The starting design was a 71-residue minibinder modelled with its β-sheet against a largely helical surface of the target, a GNAT family acetyltransferase from Pseudomonadota.

Target sequence: MNQRSLRHGVHWRPLTALDLPSVEAIAAAVHPDFPEDVAVFAERQRLYPDGTRLLELAGTPSGYVLSHPWHFQALPALNSLLGAIPADASTYYLHDLALLPAARGTGAAGIIVEEMIAHARASGFASMSLVAVNASQGFWQKHGFAVHDAPELAEKLASYEDAARFMVKTLT

Starting design: MIELLQLAEVRDKIFGVFRDDDGEEQVIILRREPGGRARIIYMSVRSPEFERLARESLARDLGLESVEPLQ

The two are predicted to dock like this:
Amino acid sequence: MNQRSLRHGVHWRPLTALDLPSVEAIAAAVHPDFPEDVAVFAERQRLYPDGTRLLELAGTPSGYVLSHPWHFQALPALNSLLGAIPADASTYYLHDLALLPAARGTGAAGIIVEEMIAHARASGFASMSLVAVNASQGFWQKHGFAVHDAPELAEKLASYEDAARFMVKTLT
Amino acid sequence: MIELLQLAEVRDKIFGVFRDDDGEEQVIILRREPGGRARIIYMSVRSPEFERLARESLARDLGLESVEPLQ
Repeated sequence: MNQRSLRHGVHWRPLTALDLPSVEAIAAAVHPDFPEDVAVFAERQRLYPDGTRLLELAGTPSGYVLSHPWHFQALPALNSLLGAIPADASTYYLHDLALLPAARGTGAAGIIVEEMIAHARASGFASMSLVAVNASQGFWQKHGFAVHDAPELAEKLASYEDAARFMVKTLT
Repeated sequence: MIELLQLAEVRDKIFGVFRDDDGEEQVIILRREPGGRARIIYMSVRSPEFERLARESLARDLGLESVEPLQ
């Protein structure tokens, strides 16, 4: 892979177990009020390596993405281990996309979202889904996600934040 | 019979990456607790032998009084 195929030293690569200390540091900086145990990241990396990526800015760890197949509309509880990836998963779930401030505005988020869309499509999933927080709806809409009205999720969405929205992208 | 590949500490978390007898990389993560203790919060494999060897290695290398098992 050519590192210069990405803007300004923006480089996404597979996350490995050796990256978990960096993930701990990034998560603490980005999610100070919603701490997930690093065990969540470690389990995701072991269970579904293809969906875990680390962002480097000029070689410096600066962000991560966690994603995996899952049941449609069955949101994992925050800070909980999955145990296994379901064999009958019906959606590709984006669990977390975290960028340090220095990585914002570099195009890194858009790059990885499009890469994960391509991965999910190549893997045969009919949709991708996520919970949009921190006023991020507009960003996801630019990538073809739309708010999906799911009244049965209202209580779980509120546990993320009051304005959280479940969003779905249909893959063709 | 295990080899420590990485020992790192970030915040209150200790990360141990080991190579086991089968050549597989195995992860153990501890959280520091008061009194020179730490607690296992994650292991990539459920093996009593791996757990014992990794706890001994990490306790020795970090000077921990004890390493508590995963609850």

All structures and binding effects described here were computed, not measured.

On the binder's first strand, Q6 lay against target L18, A8 against P21, and V10 against P21, E24 and A25. Binder R11 and K13 formed salt bridges with target E24, although the intervening D12 brought a like charge close to it. On the second strand, F15 covered target L20, P21, E24 and V38, and V17 met L18. On the third, I29 touched target V38 and R31 paired with D37. On the fourth, Y42 rested on target A39, A42 and E43 and hydrogen-bonded to R46.

Each design was compared with the baseline, the best design up to that point.

## Design 1: Q6→M

Binder Q6 had touched target L18 and hydrogen-bonded to its backbone. Predicted binding strength for the Q6→M variant was higher than for the starting design. Methionine gave up the hydrogen bond but reached both L18 and P21, and binder V17 gained contact with target A17. A flexible nonpolar chain probably suited this hydrophobic patch better than an amide. The substitution was kept.

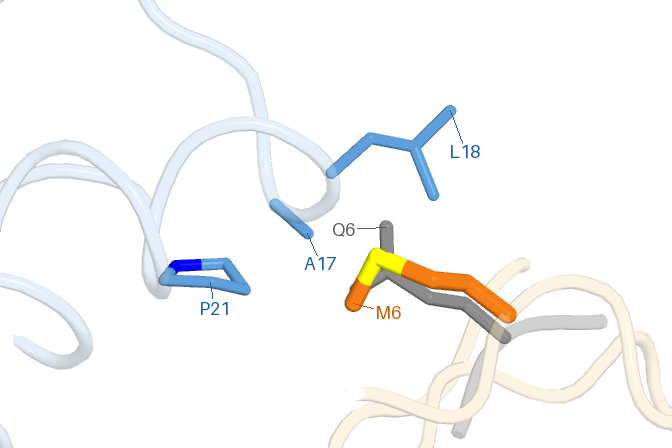
Q6→M beside target A17, L18 and P21, with the old side chain gray, the new one orange and target residues blue. Here and below, any dashes link polar atoms that lie close in one sampled model; only those that persist from model to model count as bonds in the text.

## Design 2: R11→M

Binder loop residue R11 had lain against target E24 and A28, forming a salt bridge with the former. With R11→M included, the binder was expected to underperform the baseline. Methionine touched the same residues but could not pair with the carboxylate, and binder K13 lost its packing against E24. The missing charge was the likely cost.

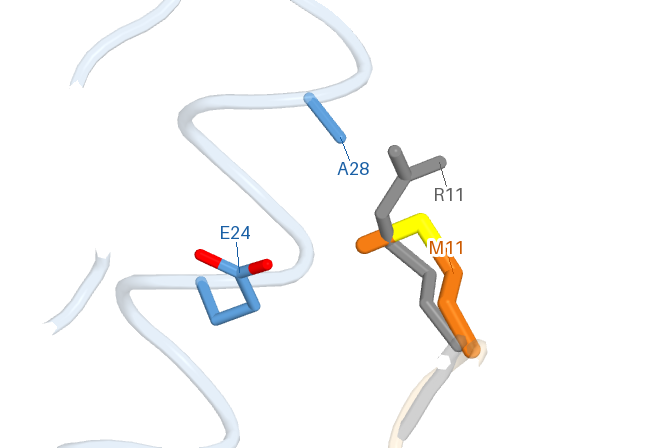
R11→M with target E24 and A28.

## Design 3: V10→L/I41→R

Binder V10 had contacted target P21, E24 and A25, while I41, on the fourth strand, only grazed D37, V38 and A39. When V10→L/I41→R was applied, predicted binding fell sharply. R41 formed a salt bridge with target D37, but L10 lost P21, and binder R11 no longer rested on E24 or A28. The larger leucine may have displaced the adjoining loop, although neither substitution was tested alone.

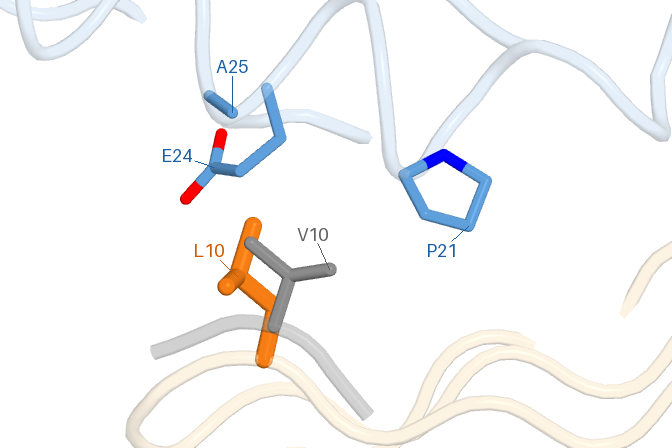
V10→L with target P21, E24 and A25.

## Design 4: F15→Y

Binder F15 had sat among target L20, P21, E24 and V38. Computed binding strength for the F15→Y variant was far lower than for the baseline. The tyrosine could not be placed reliably, so its contacts were unknown. A hydroxyl may have been costly to accommodate in this mostly nonpolar site.

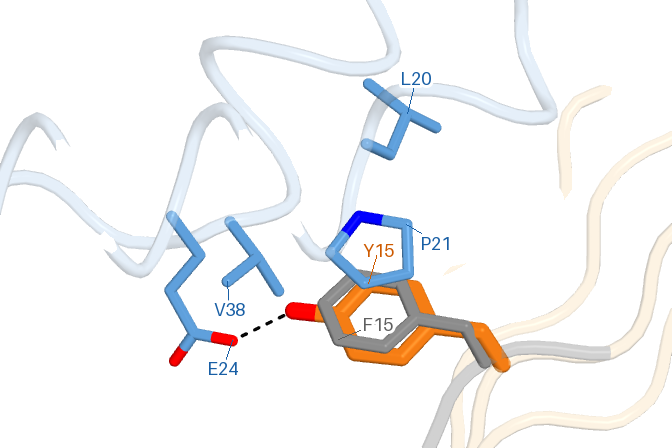
F15→Y with target L20, P21, E24 and V38.

## Design 5: Y42→W

Binder Y42 had covered target A39, A42 and E43 and hydrogen-bonded to R46. Carrying Y42→W, the binder was predicted to outbind the baseline. Tryptophan kept the first three contacts and lay against R46, which also gained hydrogen bonds from binder Q26 and the E25 backbone, and a contact with binder S44. The broader ring probably covered this helix more fully. The substitution joined M6 in the baseline.

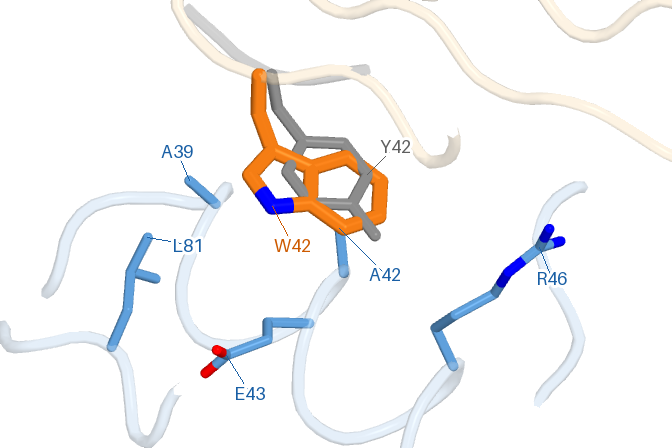
Y42→W with target A39, A42, E43, R46 and L81.

## Design 6: V10→S/F15→Y

Binder V10 and F15 had shared target P21 and E24, with V10 also reaching A25 and F15 reaching L20 and V38. On applying V10→S/F15→Y, modelled binding dropped steeply. Neither new residue had a dependable position. Two hydroxyls plausibly disrupted the nonpolar centre of the interface, but F15→Y alone had already been very unfavorable, leaving the serine's share unclear.

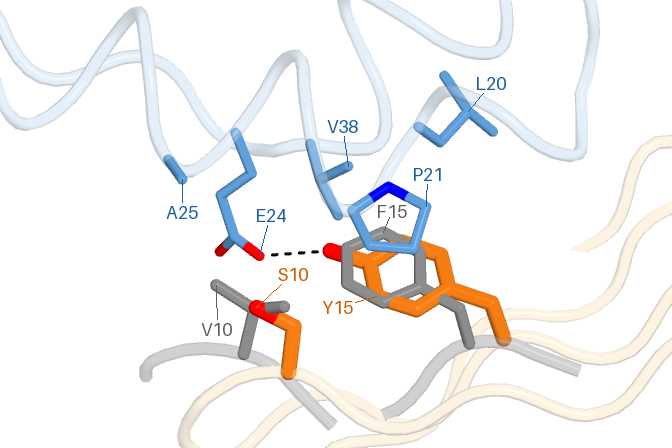
V10→S/F15→Y with target L20, P21, E24, A25 and V38.

## Design 7: M6→V/E25→A

Binder M6 had spanned target L18 and P21, and the backbone of E25, on the third strand, had hydrogen-bonded to target R46. Predicted affinity for M6→V/E25→A was far below the baseline's. V6 reached only L18, A25 made no stable contact, and binder R11 lost its salt bridge to E24. New contacts from binder L5 to target L18, and from V27 to A17 and L20, did not compensate. Valine may have been too short, though the two effects could not be separated.

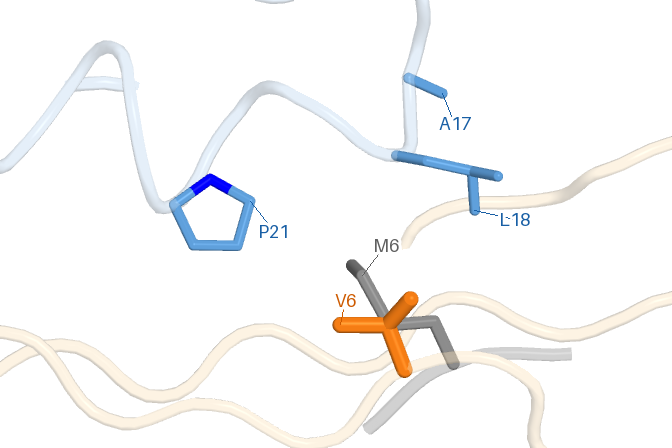
M6→V with target A17, L18 and P21.

## Design 8: A8→W

The methyl group of binder A8 had touched target P21. With A8→W present, the binder was expected to fall far short of the baseline. Tryptophan reached P21 and E24, and binder I29 gained target A39, but V10 lost P21 and A25, and R11 lost its packing on E24. The bulky ring apparently crowded its neighbors off the helix.

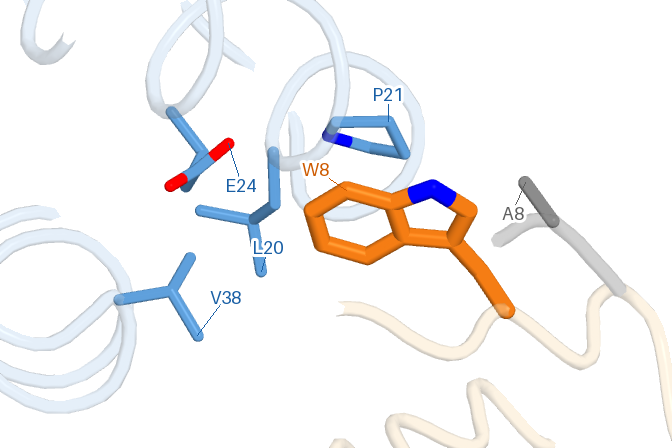
A8→W with target L20, P21, E24 and V38.

## Design 9: G16→V/S44→T

Binder G16, on the second strand, had made no lasting target contact, and loop residue S44 had touched target R46. When G16→V/S44→T was introduced, predicted binding rose. V16 likewise stayed off the target and T44 still met R46, while the hydrogen bonds from binder E25 and Q26 disappeared. These contacts did not explain the gain; valine may have steadied the sheet, since it favors strands more than glycine does. Both substitutions were carried forward.

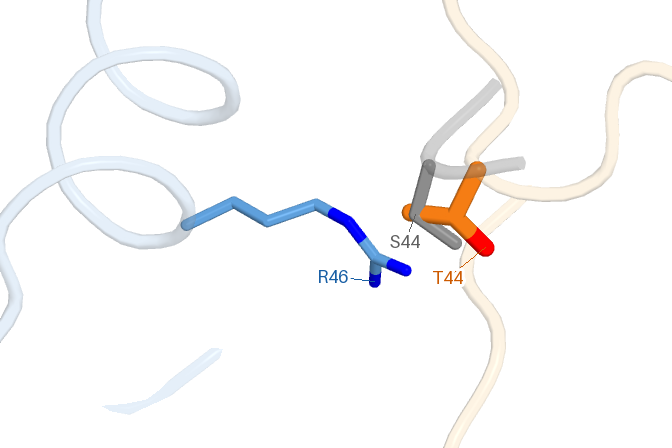
S44→T with target R46.

## Design 10: W42→L

In the new baseline, binder W42 lay across target A39, A42 and E43. Modelled binding strength for the W42→L variant was lower than for that baseline. Leucine retained the two alanines but lost E43, suggesting that the position needed breadth as well as hydrophobicity.

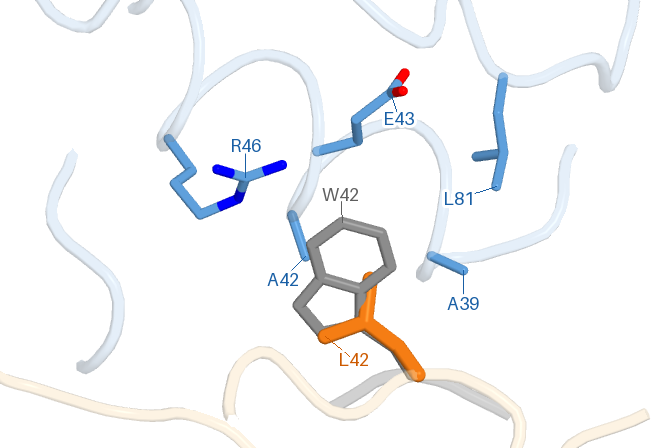
W42→L with target A39, A42, E43, R46 and L81.

## Design 11: I41→V/W42→I

Binder I41 had skimmed target D37, V38 and A39, while W42 covered A39, A42 and E43. With I41→V/W42→I included, the binder was predicted to underperform the baseline by a wide margin. V41 made no persistent contact, I42 kept only A39, and binder K13 lost its packing on E24. Reduced coverage at position 42 was again a likely cause, though V41 may have contributed.

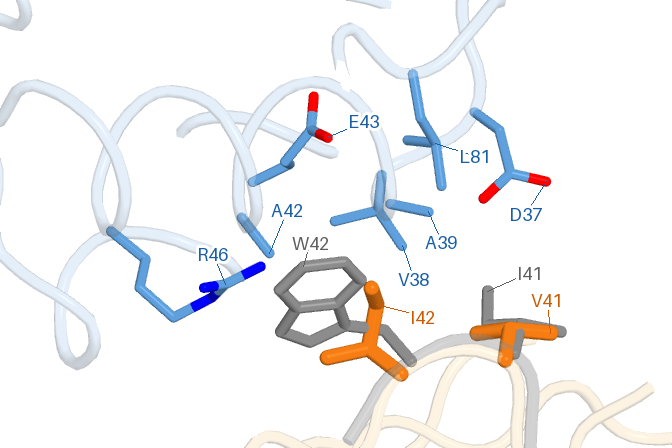
I41→V/W42→I with target D37, V38, A39, A42 and E43.

## Design 12: F15→Y

Binder F15 still contacted target L20, P21, E24 and V38, now in a baseline containing V16, W42 and T44. When F15→Y was applied here, computed binding went down. This time tyrosine could be placed, touching L20, P21 and V38 and hydrogen-bonding to E24. However, binder A8 lost P21, and V10 lost P21 and E24. Making room for the hydroxyl seemingly cost more than its hydrogen bond returned.

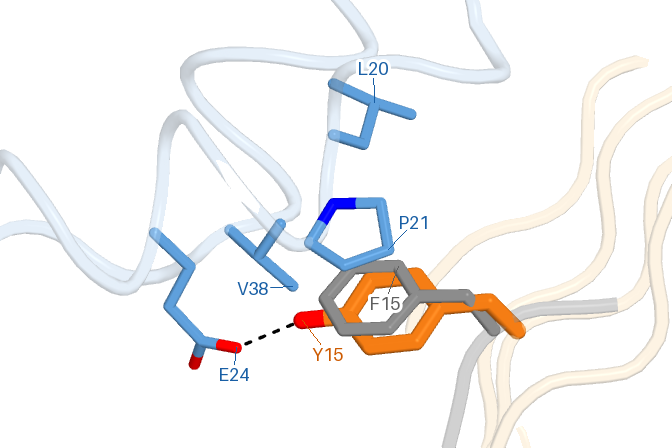
F15→Y with target L20, P21, E24 and V38.

## Design 13: K13→H

Binder K13, on the second strand, had lain along target E24 and V38 and formed a salt bridge with E24. Predicted binding for the K13→H variant was weaker than for the baseline. Histidine kept V38 but offered E24 only a hydrogen bond. Being shorter and mostly uncharged, it was probably a poorer partner for the carboxylate.

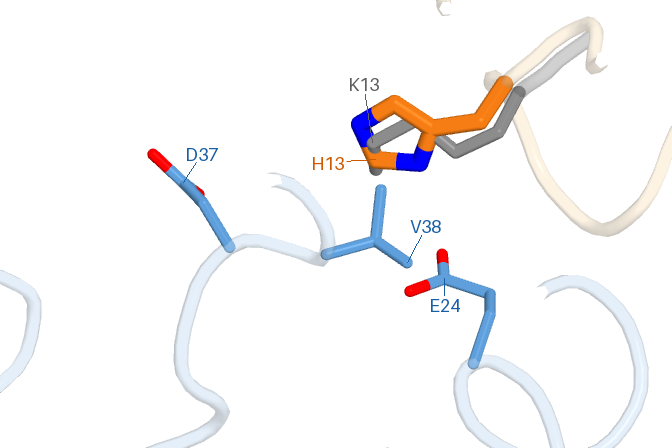
K13→H with target E24, D37 and V38.

## Design 14: L5→F/K13→Y

Binder L5, on the first strand, had only brushed target L18, while K13 engaged E24 and V38. Bearing L5→F/K13→Y, the binder was expected to trail far behind the baseline. F5 found no stable contact, and Y13 touched E24 and V38 without a salt bridge. Loss of the charge was a plausible cause, as with histidine, but an effect of F5 could not be excluded.

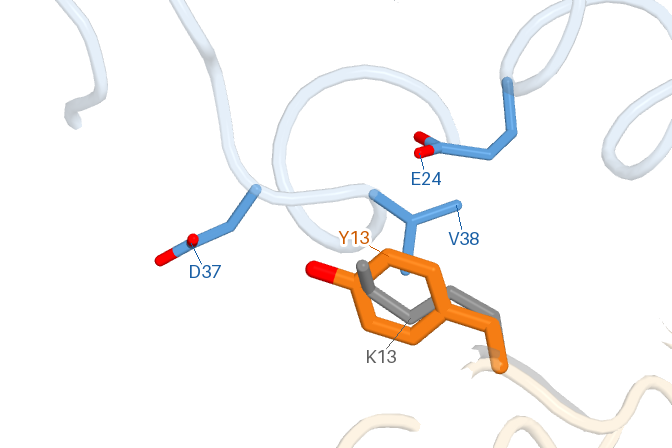
K13→Y with target E24, D37 and V38.

## Design 15: L5→R

Binder L5 had made only glancing contact with target L18. When L5→R was applied, predicted binding stayed essentially flat. Arginine likewise grazed L18, and binder T44 lost its contact with target R46. Position 5 appeared peripheral, and the substitution was not retained.

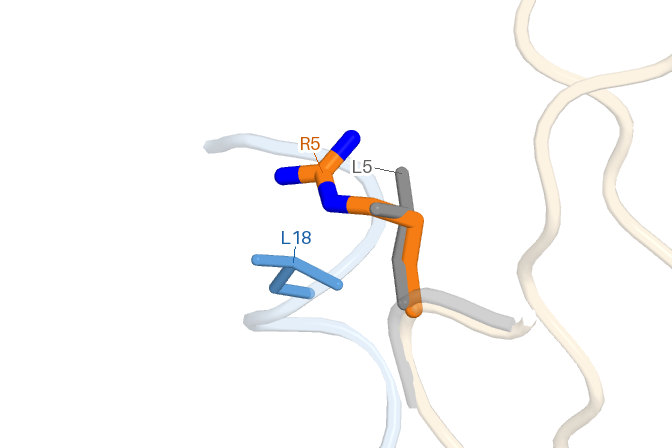
L5→R with target L18.

## Final design and target preferences

The best was design 9, which carried Q6→M/G16→V/Y42→W/S44→T. It was predicted to bind far better than the starting design, and its interface was modelled with confidence.

Final sequence: MIELLMLAEVRDKIFVVFRDDDGEEQVIILRREPGGRARIIWMTVRSPEFERLARESLARDLGLESVEPLQ

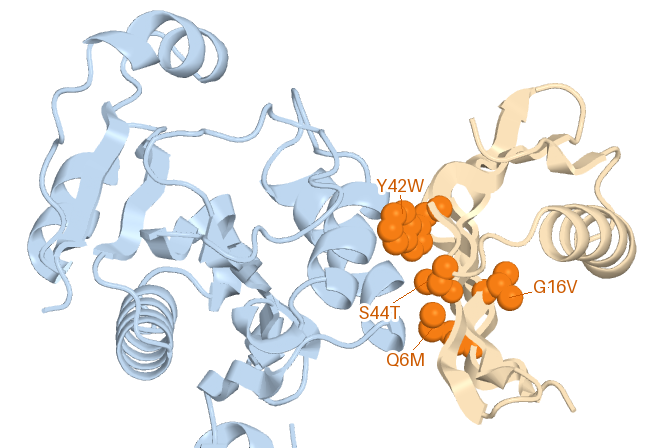
The whole final complex, with the target pale blue, the binder pale orange and side chains that differ from the start as orange spheres.

The predictions favored a closely fitted nonpolar surface around target L18, L20 and P21, made of a long, flexible methionine at binder position 6, a small alanine at 8 and phenylalanine at 15. Valine remained at 10, although it was never varied alone. They also favored positive side chains at 11 and 13 to pair with target E24, and a broad aromatic at 42 across target A39, A42 and E43. Valine at 16 and threonine at 44 were supported only as a pair. The changes to avoid were bulk at 8, a hydroxyl on the ring at 15, loss of either positive charge beside E24, and smaller aliphatic side chains at 42.